# A nanobody against a Lactococcus NAD(P)H-binding protein, mutation by mutation

The starting design was a 121-residue nanobody that lay against a largely hydrophobic surface of an NAD(P)H-binding protein from Lactococcus, possibly a single domain of it. All structures and binding outcomes here were computed, not measured.

Target: MKIFIVGSTGRVGKSLLKSLSTTDYQIYAGARKVEQVPQYNNVKAVHFDVDWTPEEMAKQLHGIDAIINVSGSGGKSLLKVDLYGAVKLMQAAEKAEVKRFILLSTIFLFNQKNGLVPALMH

Starting nanobody: QVQLVESGGGSVQAGGSLRLSCAASGYTDSILFMAWFRQAPGKGDERVAVIETGDGYTNYADSVKGRFTISQDNAKNTVYLQMNSLKPEDTALYYCASLSLEDLFNNALNWGQGTQVTVSS

Folding the sequences together gives this model.
């Protein structure tokens, strides 16, 4: 299973990569500065910029099974969703035919015991 | 699978303190986050506090900042919620939640059963 991480050099991204480093998954860590990505045996750093167009992003996403977006989550608040950035990345995922897209922020914002489960990206 | 068991709830007068515990068992090695939620009568769930188990980063709802502290004991797979200066509006059923790698792929939190906190004026 090939997983692309957006936000790999942030606080949450680095923690996620450490947890994923113990799995059999093949991890592609998107970063503006690939040298800042922690080195693990199953993690490949990939040049990636959230300010690119969806078409430019999609070139790096072909063959990816799932995208996990943790960008903007570790800096200030898990309560906010960057809707513009999320929509752009979803457009890129659609162009690259990526079937699974996960936003960490929506899991904590919309996932409630007695409420609706977030299903924004299925 | 992760099972979560809350404890430490009870009744206390306003201004008092309680400490909640949430013990995690099962496949705990890949837990990324632990959280406390609460549900007051007639309200939806409120996220109270979150802790990132890796580096200990914490985040709080504005309603509890300065009064509540989330902490962890990784050797026991347990998180705590220290609740000080309790107010009647803190009366709620408090739930522990976890997010593991498996939960992340399922786009869902894992929930405990809850522990009741009642604050009398």
């Amino acid at each position: 299973m090939k997983i692309f991480i957006v936000g790999s050099t942030g606080r949450v991204g680095k923690s996620l990569l450490k947890s994923l480093s113990t799995t059999d998954y093949q991890i592609y860590a998107g970063a503006r500065k690939v040298e800042q990505v922690p080195q693990y045996n199953n993690v490949k750093a990939v040049h990636f910029d959230v300010d690119w167009t969806p078409e430019e992003m999609a070139k790096q996403l072909h063959g990816i099974d799932a995208i996990i977006n943790v960008s903007g989550s570790g800096g200030k608040s898990l309560l906010k969703v960057d809707l513009y950035g999320a929509v752009k990345l979803m457009q890129a995922a659609e162009k690259a035919e990526v079937k699974r897209f996960i936003l960490l922020s929506t899991i904590f914002l919309f996932n409630q015991k007695n409420g609706l489960v977030p299903a924004l990206m299925h | 699978q992760v099972q979560l068991v809350e404890s430490g709830g009870g009744s206390v007068q306003a201004g008092g303190s309680l400490r909640l515990s949430c013990a995690a068992s099962g496949y705990t090695d890949s837990i990324l986050f632990m959280a406390w939620f609460r549900q007051a009568p007639g309200k939806g769930d409120e996220r109270v506090a979150v802790i990132e188990t890796g580096d200990g980063y914490t985040n709080y709802a504005d309603s509890v900042k300065g009064r509540f502290t989330i902490s962890q004991d990784n050797a026991k797979n347990t998180v705590y919620l220290q609740m000080n200066s309790l107010k009647p509006e803190d009366t709620a059923l408090y739930y522990c939640a976890s997010l593991s790698l498996e939960d992340l792929f399922n786009n869902a939190l894992n929930w405990g059963q809850g522990t009741q906190v009642t604050v009398s004026s």

Numbering runs sequentially along each chain, without an antibody scheme. The binder's CDR3 reached from the target's helical Ser19 and Leu20, across the strand residues Ile3, Ile68 and Ile102, to helical Ile107 and Phe108. Side chains from all three CDRs and the framework surrounded that Phe108. In CDR2, Asp55 formed a salt bridge with target Arg11, while the framework held the target's Asn111 to Lys113 loop.

## 1. Leu104Tyr

The predicted outcome of Leu104Tyr was a loss in binding. The binder's Leu104, in CDR3, had rested against target Ile68 and Ile102, and the tyrosine variant could not be placed reliably. A longer, rigid ring ending in a hydroxyl probably suited those aliphatic side chains less well.

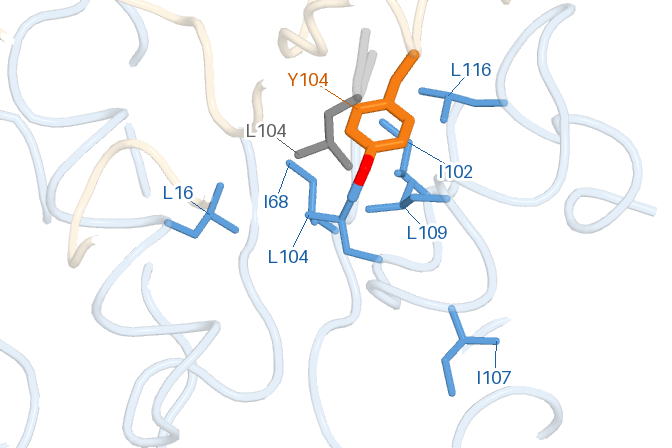
Leu104Tyr near target Ile68 and Ile102, with the old side chain gray, the new one orange and target residues blue. Dashes in these pictures mark polar contacts in a single prediction; a bond that most other predictions lack is treated as absent in the text.

## 2. Val50Pro/Leu109His

Following Val50Pro/Leu109His, the binder was predicted to bind more weakly. Val50 in CDR2 had touched target Leu78 and Phe108, while the binder's Leu109 in CDR3 had covered target Ile107, Phe108 and Asn111. No dependable complex emerged. Proline may have distorted the backbone, or histidine may have been too polar, but the two effects could not be separated.

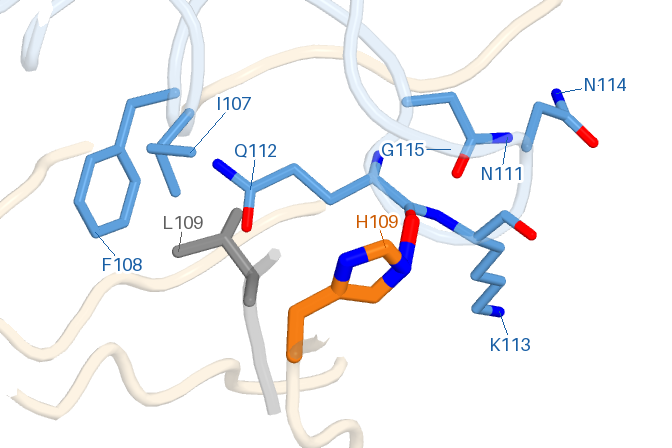
Leu109His beside target Ile107, Phe108 and Asn111.

## 3. Ala35Leu

Compared with the best design so far, Ala35Leu produced roughly equivalent predicted binding. This CDR1 alanine had only grazed target Phe108, and leucine packed against the ring. Binder Arg47 gained a hydrogen bond to the backbone of target Leu109, and binder Glu52 gained one to target Ser15. However, binder Val50 lost its hold on Phe108, so the extra bulk may just have traded one contact for another. The mutation was not kept.

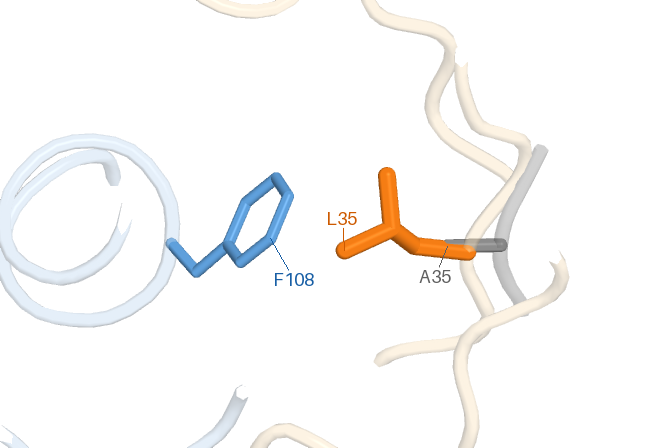
Ala35Leu next to target Phe108.

## 4. Asp55Lys/Phe105Ala

Asp55Lys/Phe105Ala rendered the binder less potent at binding in the prediction, and its position on the target became uncertain. Asp55 had paired with target Arg11, where lysine would bring like charges together. Phe105 in CDR3 had nestled among target Met1, Ile3, Tyr25, Ile68 and Ile102, a space alanine could hardly fill. Either mutation could have been responsible.

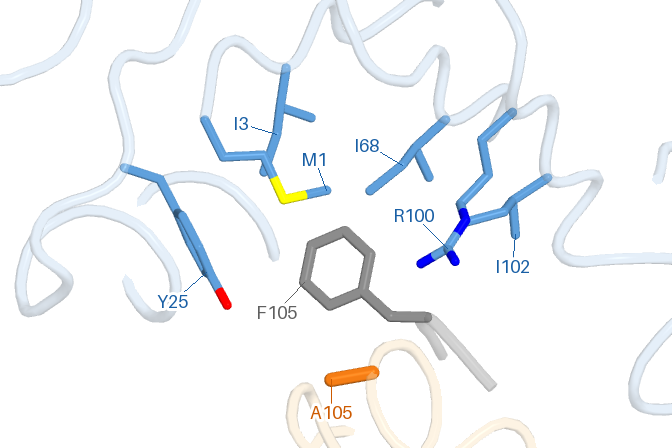
Phe105Ala, with the variant laid onto the earlier pose, among target Met1, Ile3, Tyr25, Ile68 and Ile102.

## 5. Leu101Asn

Engineered into the best design so far, Leu101Asn left predicted binding about where it was. The CDR3 leucine had leaned on target Ser19 and Leu20. Asparagine instead hydrogen-bonded to target Ser15 and Ser19 and lay against Leu16 and Ser19. Binder Ala35 also picked up target Phe108, and binder Leu104 reached target Leu16 and Leu104. A neutral amide apparently suited this partly polar helix face about as well as leucine, and the starting design remained in place.

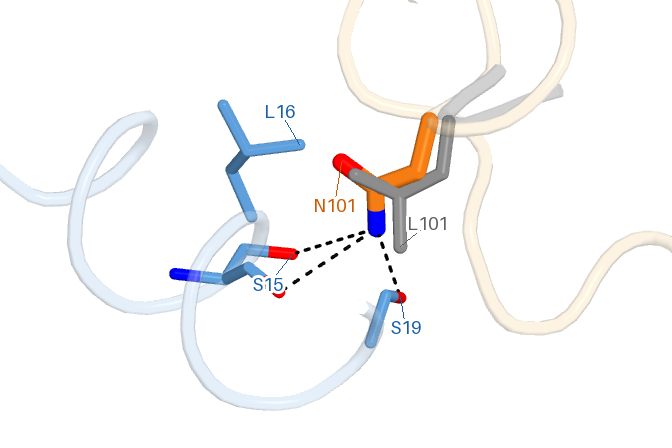
Leu101Asn, with the old binder laid onto the new pose, beside target Ser15, Leu16 and Ser19.

## 6. Ala108Thr

The modelled complex bearing Ala108Thr was likely no tighter or looser than that of the best design so far. This CDR3 alanine had just brushed target Asn111, and threonine only skimmed Ile107 and Asn111. The backbone hydrogen bond from binder Phe105 to target Arg100 disappeared without evident cost. Position 108 seemed too peripheral for such a small change to matter, and alanine stayed.

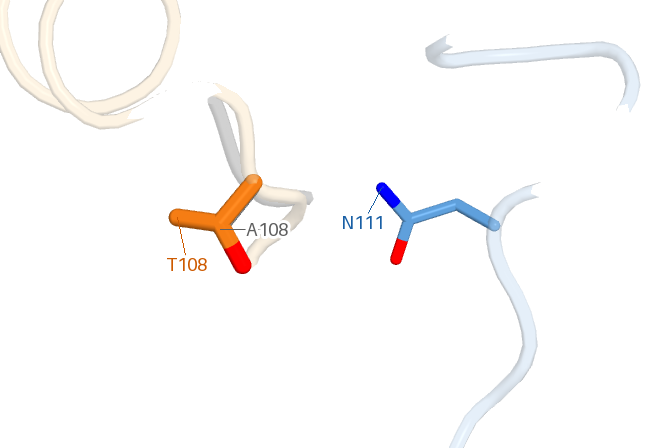
Ala108Thr near target Asn111.

## 7. Asn107Thr

The computed outcome of Asn107Thr was essentially no change in binding. Both the original CDR3 asparagine and the threonine hydrogen-bonded to target Asn111 through the binder's backbone. Such a bond need not depend on the side chain, which probably explains why one small polar residue could replace another. The mutation was not carried forward.

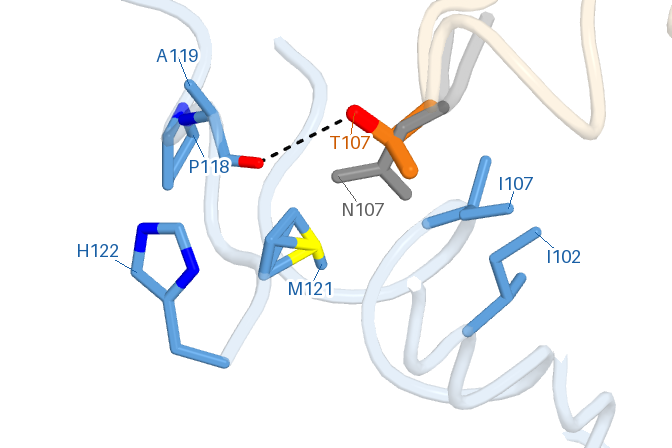
Asn107Thr with target Ile102 and Ile107.

## 8. Glu52Leu

Following Glu52Leu, the binder was predicted to bind far more strongly. The CDR2 glutamate had made only glancing contact with target Arg11, Val12 and Ser15, with no salt bridge despite the nearby arginine. Leucine packed against Arg11 and Val12, and binder Leu104 gained contact with target Leu16.

The likely lesson was that this spot favored a nonpolar group. Valine and the hydrocarbon stem of arginine offer a greasy surface, where a carboxylate would shed water for little return. This variant became the best design so far.

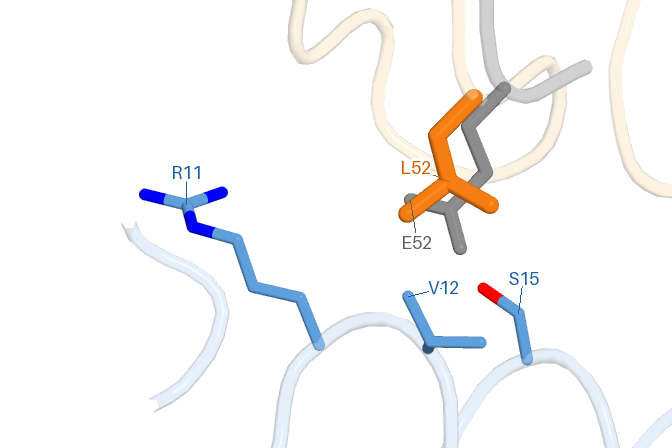
Glu52Leu against target Arg11, Val12 and Ser15.

## 9. Leu109Thr

Compared with the new best design, Leu109Thr produced much looser predicted binding, with no trustworthy pose. The binder's leucine had spanned target Ile107, Phe108 and Asn111. Threonine is shorter and more polar, so it presumably covered that patch poorly. This agreed with the histidine result in step 2, and here the position was tested alone.

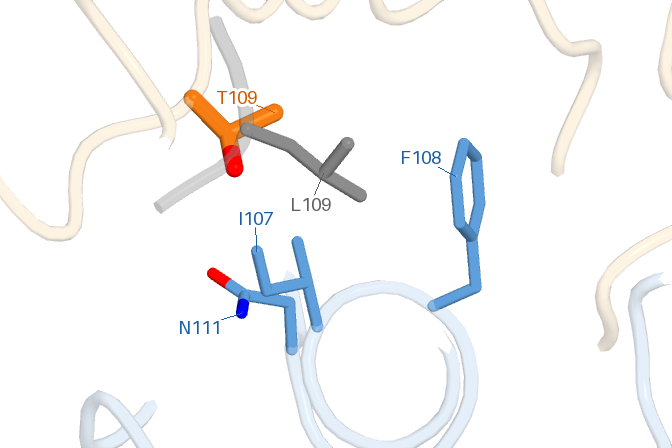
Leu109Thr, with the variant laid onto the earlier pose, beside target Ile107, Phe108 and Asn111.

## 10. Leu101Glu

Leu101Glu rendered the binder much less potent in the prediction. The leucine had been resting on target Leu20, and the glutamate variant found no convincing placement. Since asparagine had been tolerated here, though before Glu52Leu, polarity alone was an unlikely explanation. A full charge or a longer side chain near target Leu16 and Leu20 was a more plausible problem.

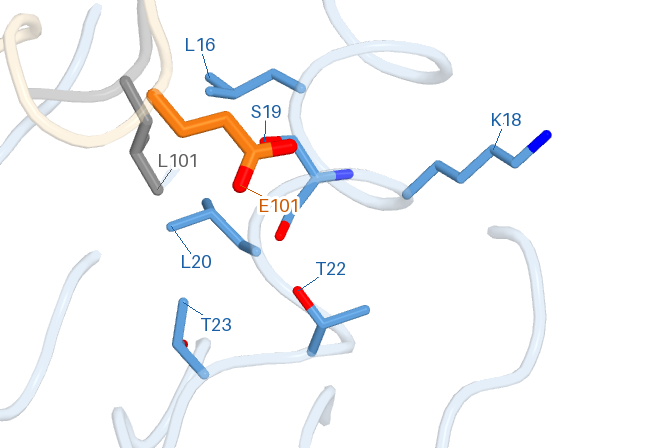
Leu101Glu, with the variant laid onto the earlier pose, near target Leu16, Ser19 and Leu20.

## 11. Asn59Thr/Asn106Asp

Introduced into the best design so far, Asn59Thr/Asn106Asp greatly loosened predicted binding and left the docking unresolved. Asn59 in CDR2 had been at the fringe of target Lys76 and Ser77, and Asn106 in CDR3 had scarcely met target Arg100. These faint contacts did not explain so large a loss. An effect on loop shape was possible, but neither mutation was tested separately.

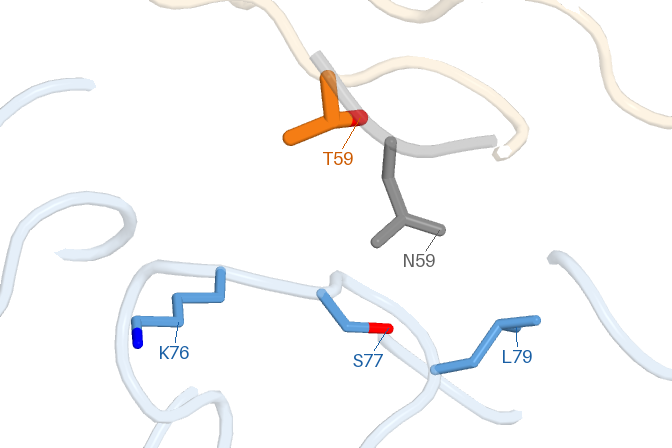
Asn59Thr near target Lys76, Ser77 and Leu79.

## 12. Leu104Asp

The modelled complex bearing Leu104Asp was likely far looser than that of the best design so far, and no reliable arrangement was found. The binder's leucine had sat among target Leu16, Ile68 and Ile102, none of whose side chains could compensate a buried charge. Together with the tyrosine result, this suggested that the site needed both nonpolar character and roughly leucine's shape.

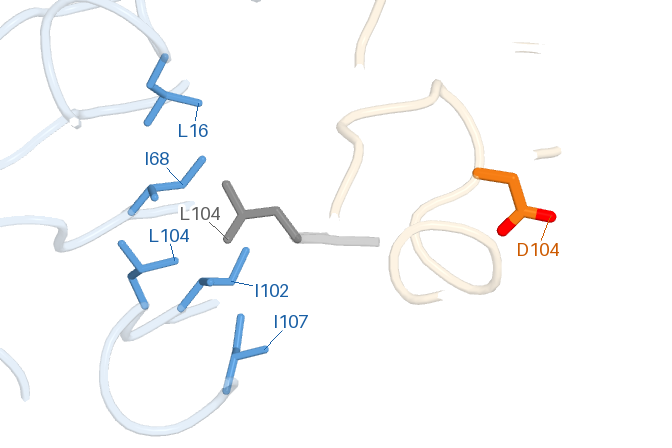
Leu104Asp, with the variant laid onto the earlier pose, among target Leu16, Ile68 and Ile102.

## 13. Phe105Tyr

The predicted outcome of Phe105Tyr was a large loss in binding. The binder's phenylalanine had fitted against target Met1, Ile3, Tyr25, Ile68 and Ile102, with its backbone bonded to Arg100. Adding just a hydroxyl left the complex without a credible pose. The pocket probably lacked either room or a hydrogen-bond partner for that group.

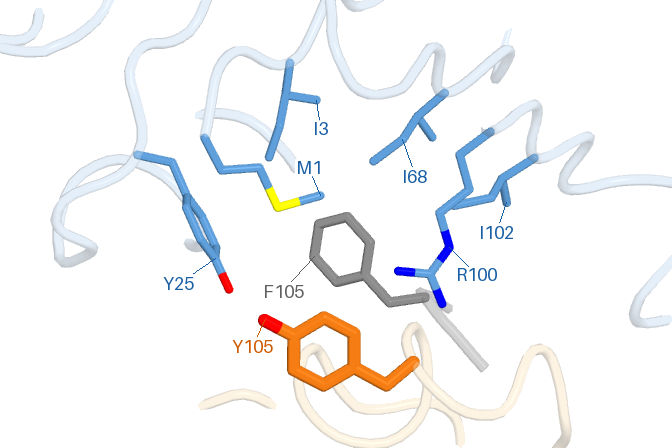
Phe105Tyr, with the variant laid onto the earlier pose, among target Met1, Ile3, Tyr25, Ile68 and Ile102.

## 14. Asn107Glu

Following Asn107Glu, the binder was predicted to bind more strongly. In the best design so far, the asparagine had only lightly touched target Ile107 and Asn111. Glutamate formed a salt bridge with target Arg100, packed against Ile102 and Ile107, and made a backbone hydrogen bond to Asn111. Binder Gln39 also gained a hydrogen bond to target Asn114.

Glutamate's length and charge may have supplied what asparagine and threonine could not: a stem lying over hydrophobic residues and a tip reaching a positive partner. The mutation was kept alongside Glu52Leu.

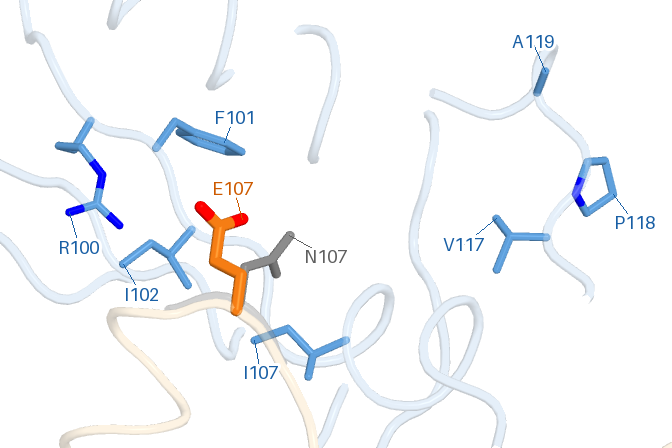
Asn107Glu beside target Arg100, Ile102 and Ile107.

## 15. Tyr57Leu/Ala108Glu

Compared with the best design so far, Tyr57Leu/Ala108Glu produced tighter predicted binding. Leucine in CDR2 lay against target Arg11 and Leu78, as tyrosine had. The binder's Glu108, like the alanine before it, hardly engaged target Ile107 and Asn111, while binder Phe105 lost contact with target Ile102. The contacts offered no clear reason for the gain, and neither mutation could be credited alone. Both were carried forward.

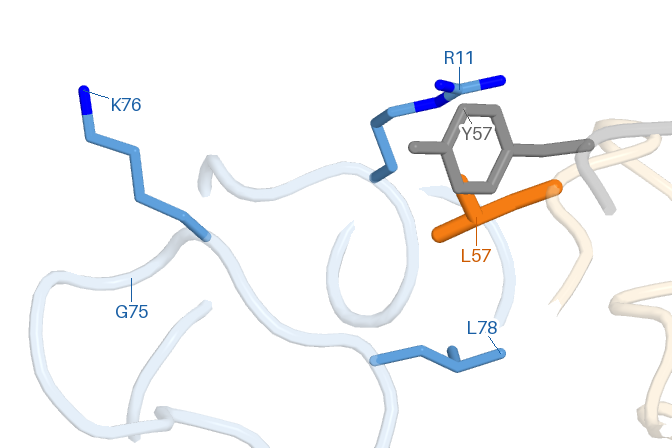
Tyr57Leu near target Arg11 and Leu78.

## 16. Leu57Phe/Leu104Asn

Leu57Phe/Leu104Asn rendered the binder far less potent in the prediction, with no well-defined complex. Binder Leu57 had contacted target Arg11 and Leu78, and binder Leu104 had contacted target Ile68 and Ile102. Asparagine was the likelier culprit, since other replacements at 104 had fared poorly and position 57 had previously accommodated an aromatic ring. The paired mutations left that unproven.

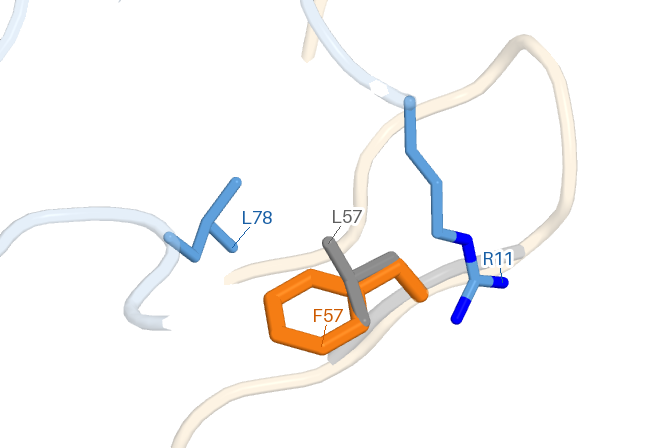
Leu57Phe, with the variant laid onto the earlier pose, near target Arg11 and Leu78.

## What the predictions favored for this target

The best design overall came from step 15 and carried Glu52Leu/Tyr57Leu/Asn107Glu/Ala108Glu. It was predicted to bind far better than the start, with a confidently modelled interface.

Final nanobody: QVQLVESGGGSVQAGGSLRLSCAASGYTDSILFMAWFRQAPGKGDERVAVILTGDGLTNYADSVKGRFTISQDNAKNTVYLQMNSLKPEDTALYYCASLSLEDLFNEELNWGQGTQVTVSS

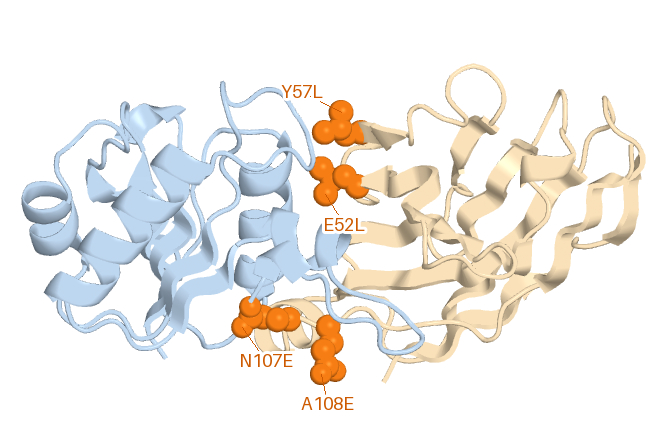
The whole final complex, with the target pale blue, the binder pale orange and side chains that differ from the start as orange spheres.

The predictions favored hydrophobic side chains of particular shapes in the binder's CDR3: leucine at 104 against target Ile68 and Ile102, phenylalanine at 105 in the pocket around target Ile3 and Tyr25, and leucine at 109 over target Ile107 and Phe108. Binder Phe33, Arg47, Val50 and Leu99 completed the packing around Phe108, while the framework held target Asn111 to Lys113.

In CDR2, the clearest predicted gain came from leucine at 52 against target Arg11 and Val12, with Asp55 still pairing with that arginine. In CDR3, glutamate was favored at 107. Its salt bridge to target Arg100 was absent from the final model, but its packing and backbone bond persisted. Binder Leu57 and Glu108 were supported only as a pair.

The predictions argued against tyrosine or aspartate at binder position 104, tyrosine at 105, threonine at 109 and glutamate at 101, although 101 accepted a neutral amide. Overall, they favored keeping the nonpolar contacts closely fitted and placing acidic groups where they could actually reach one of the target's arginines.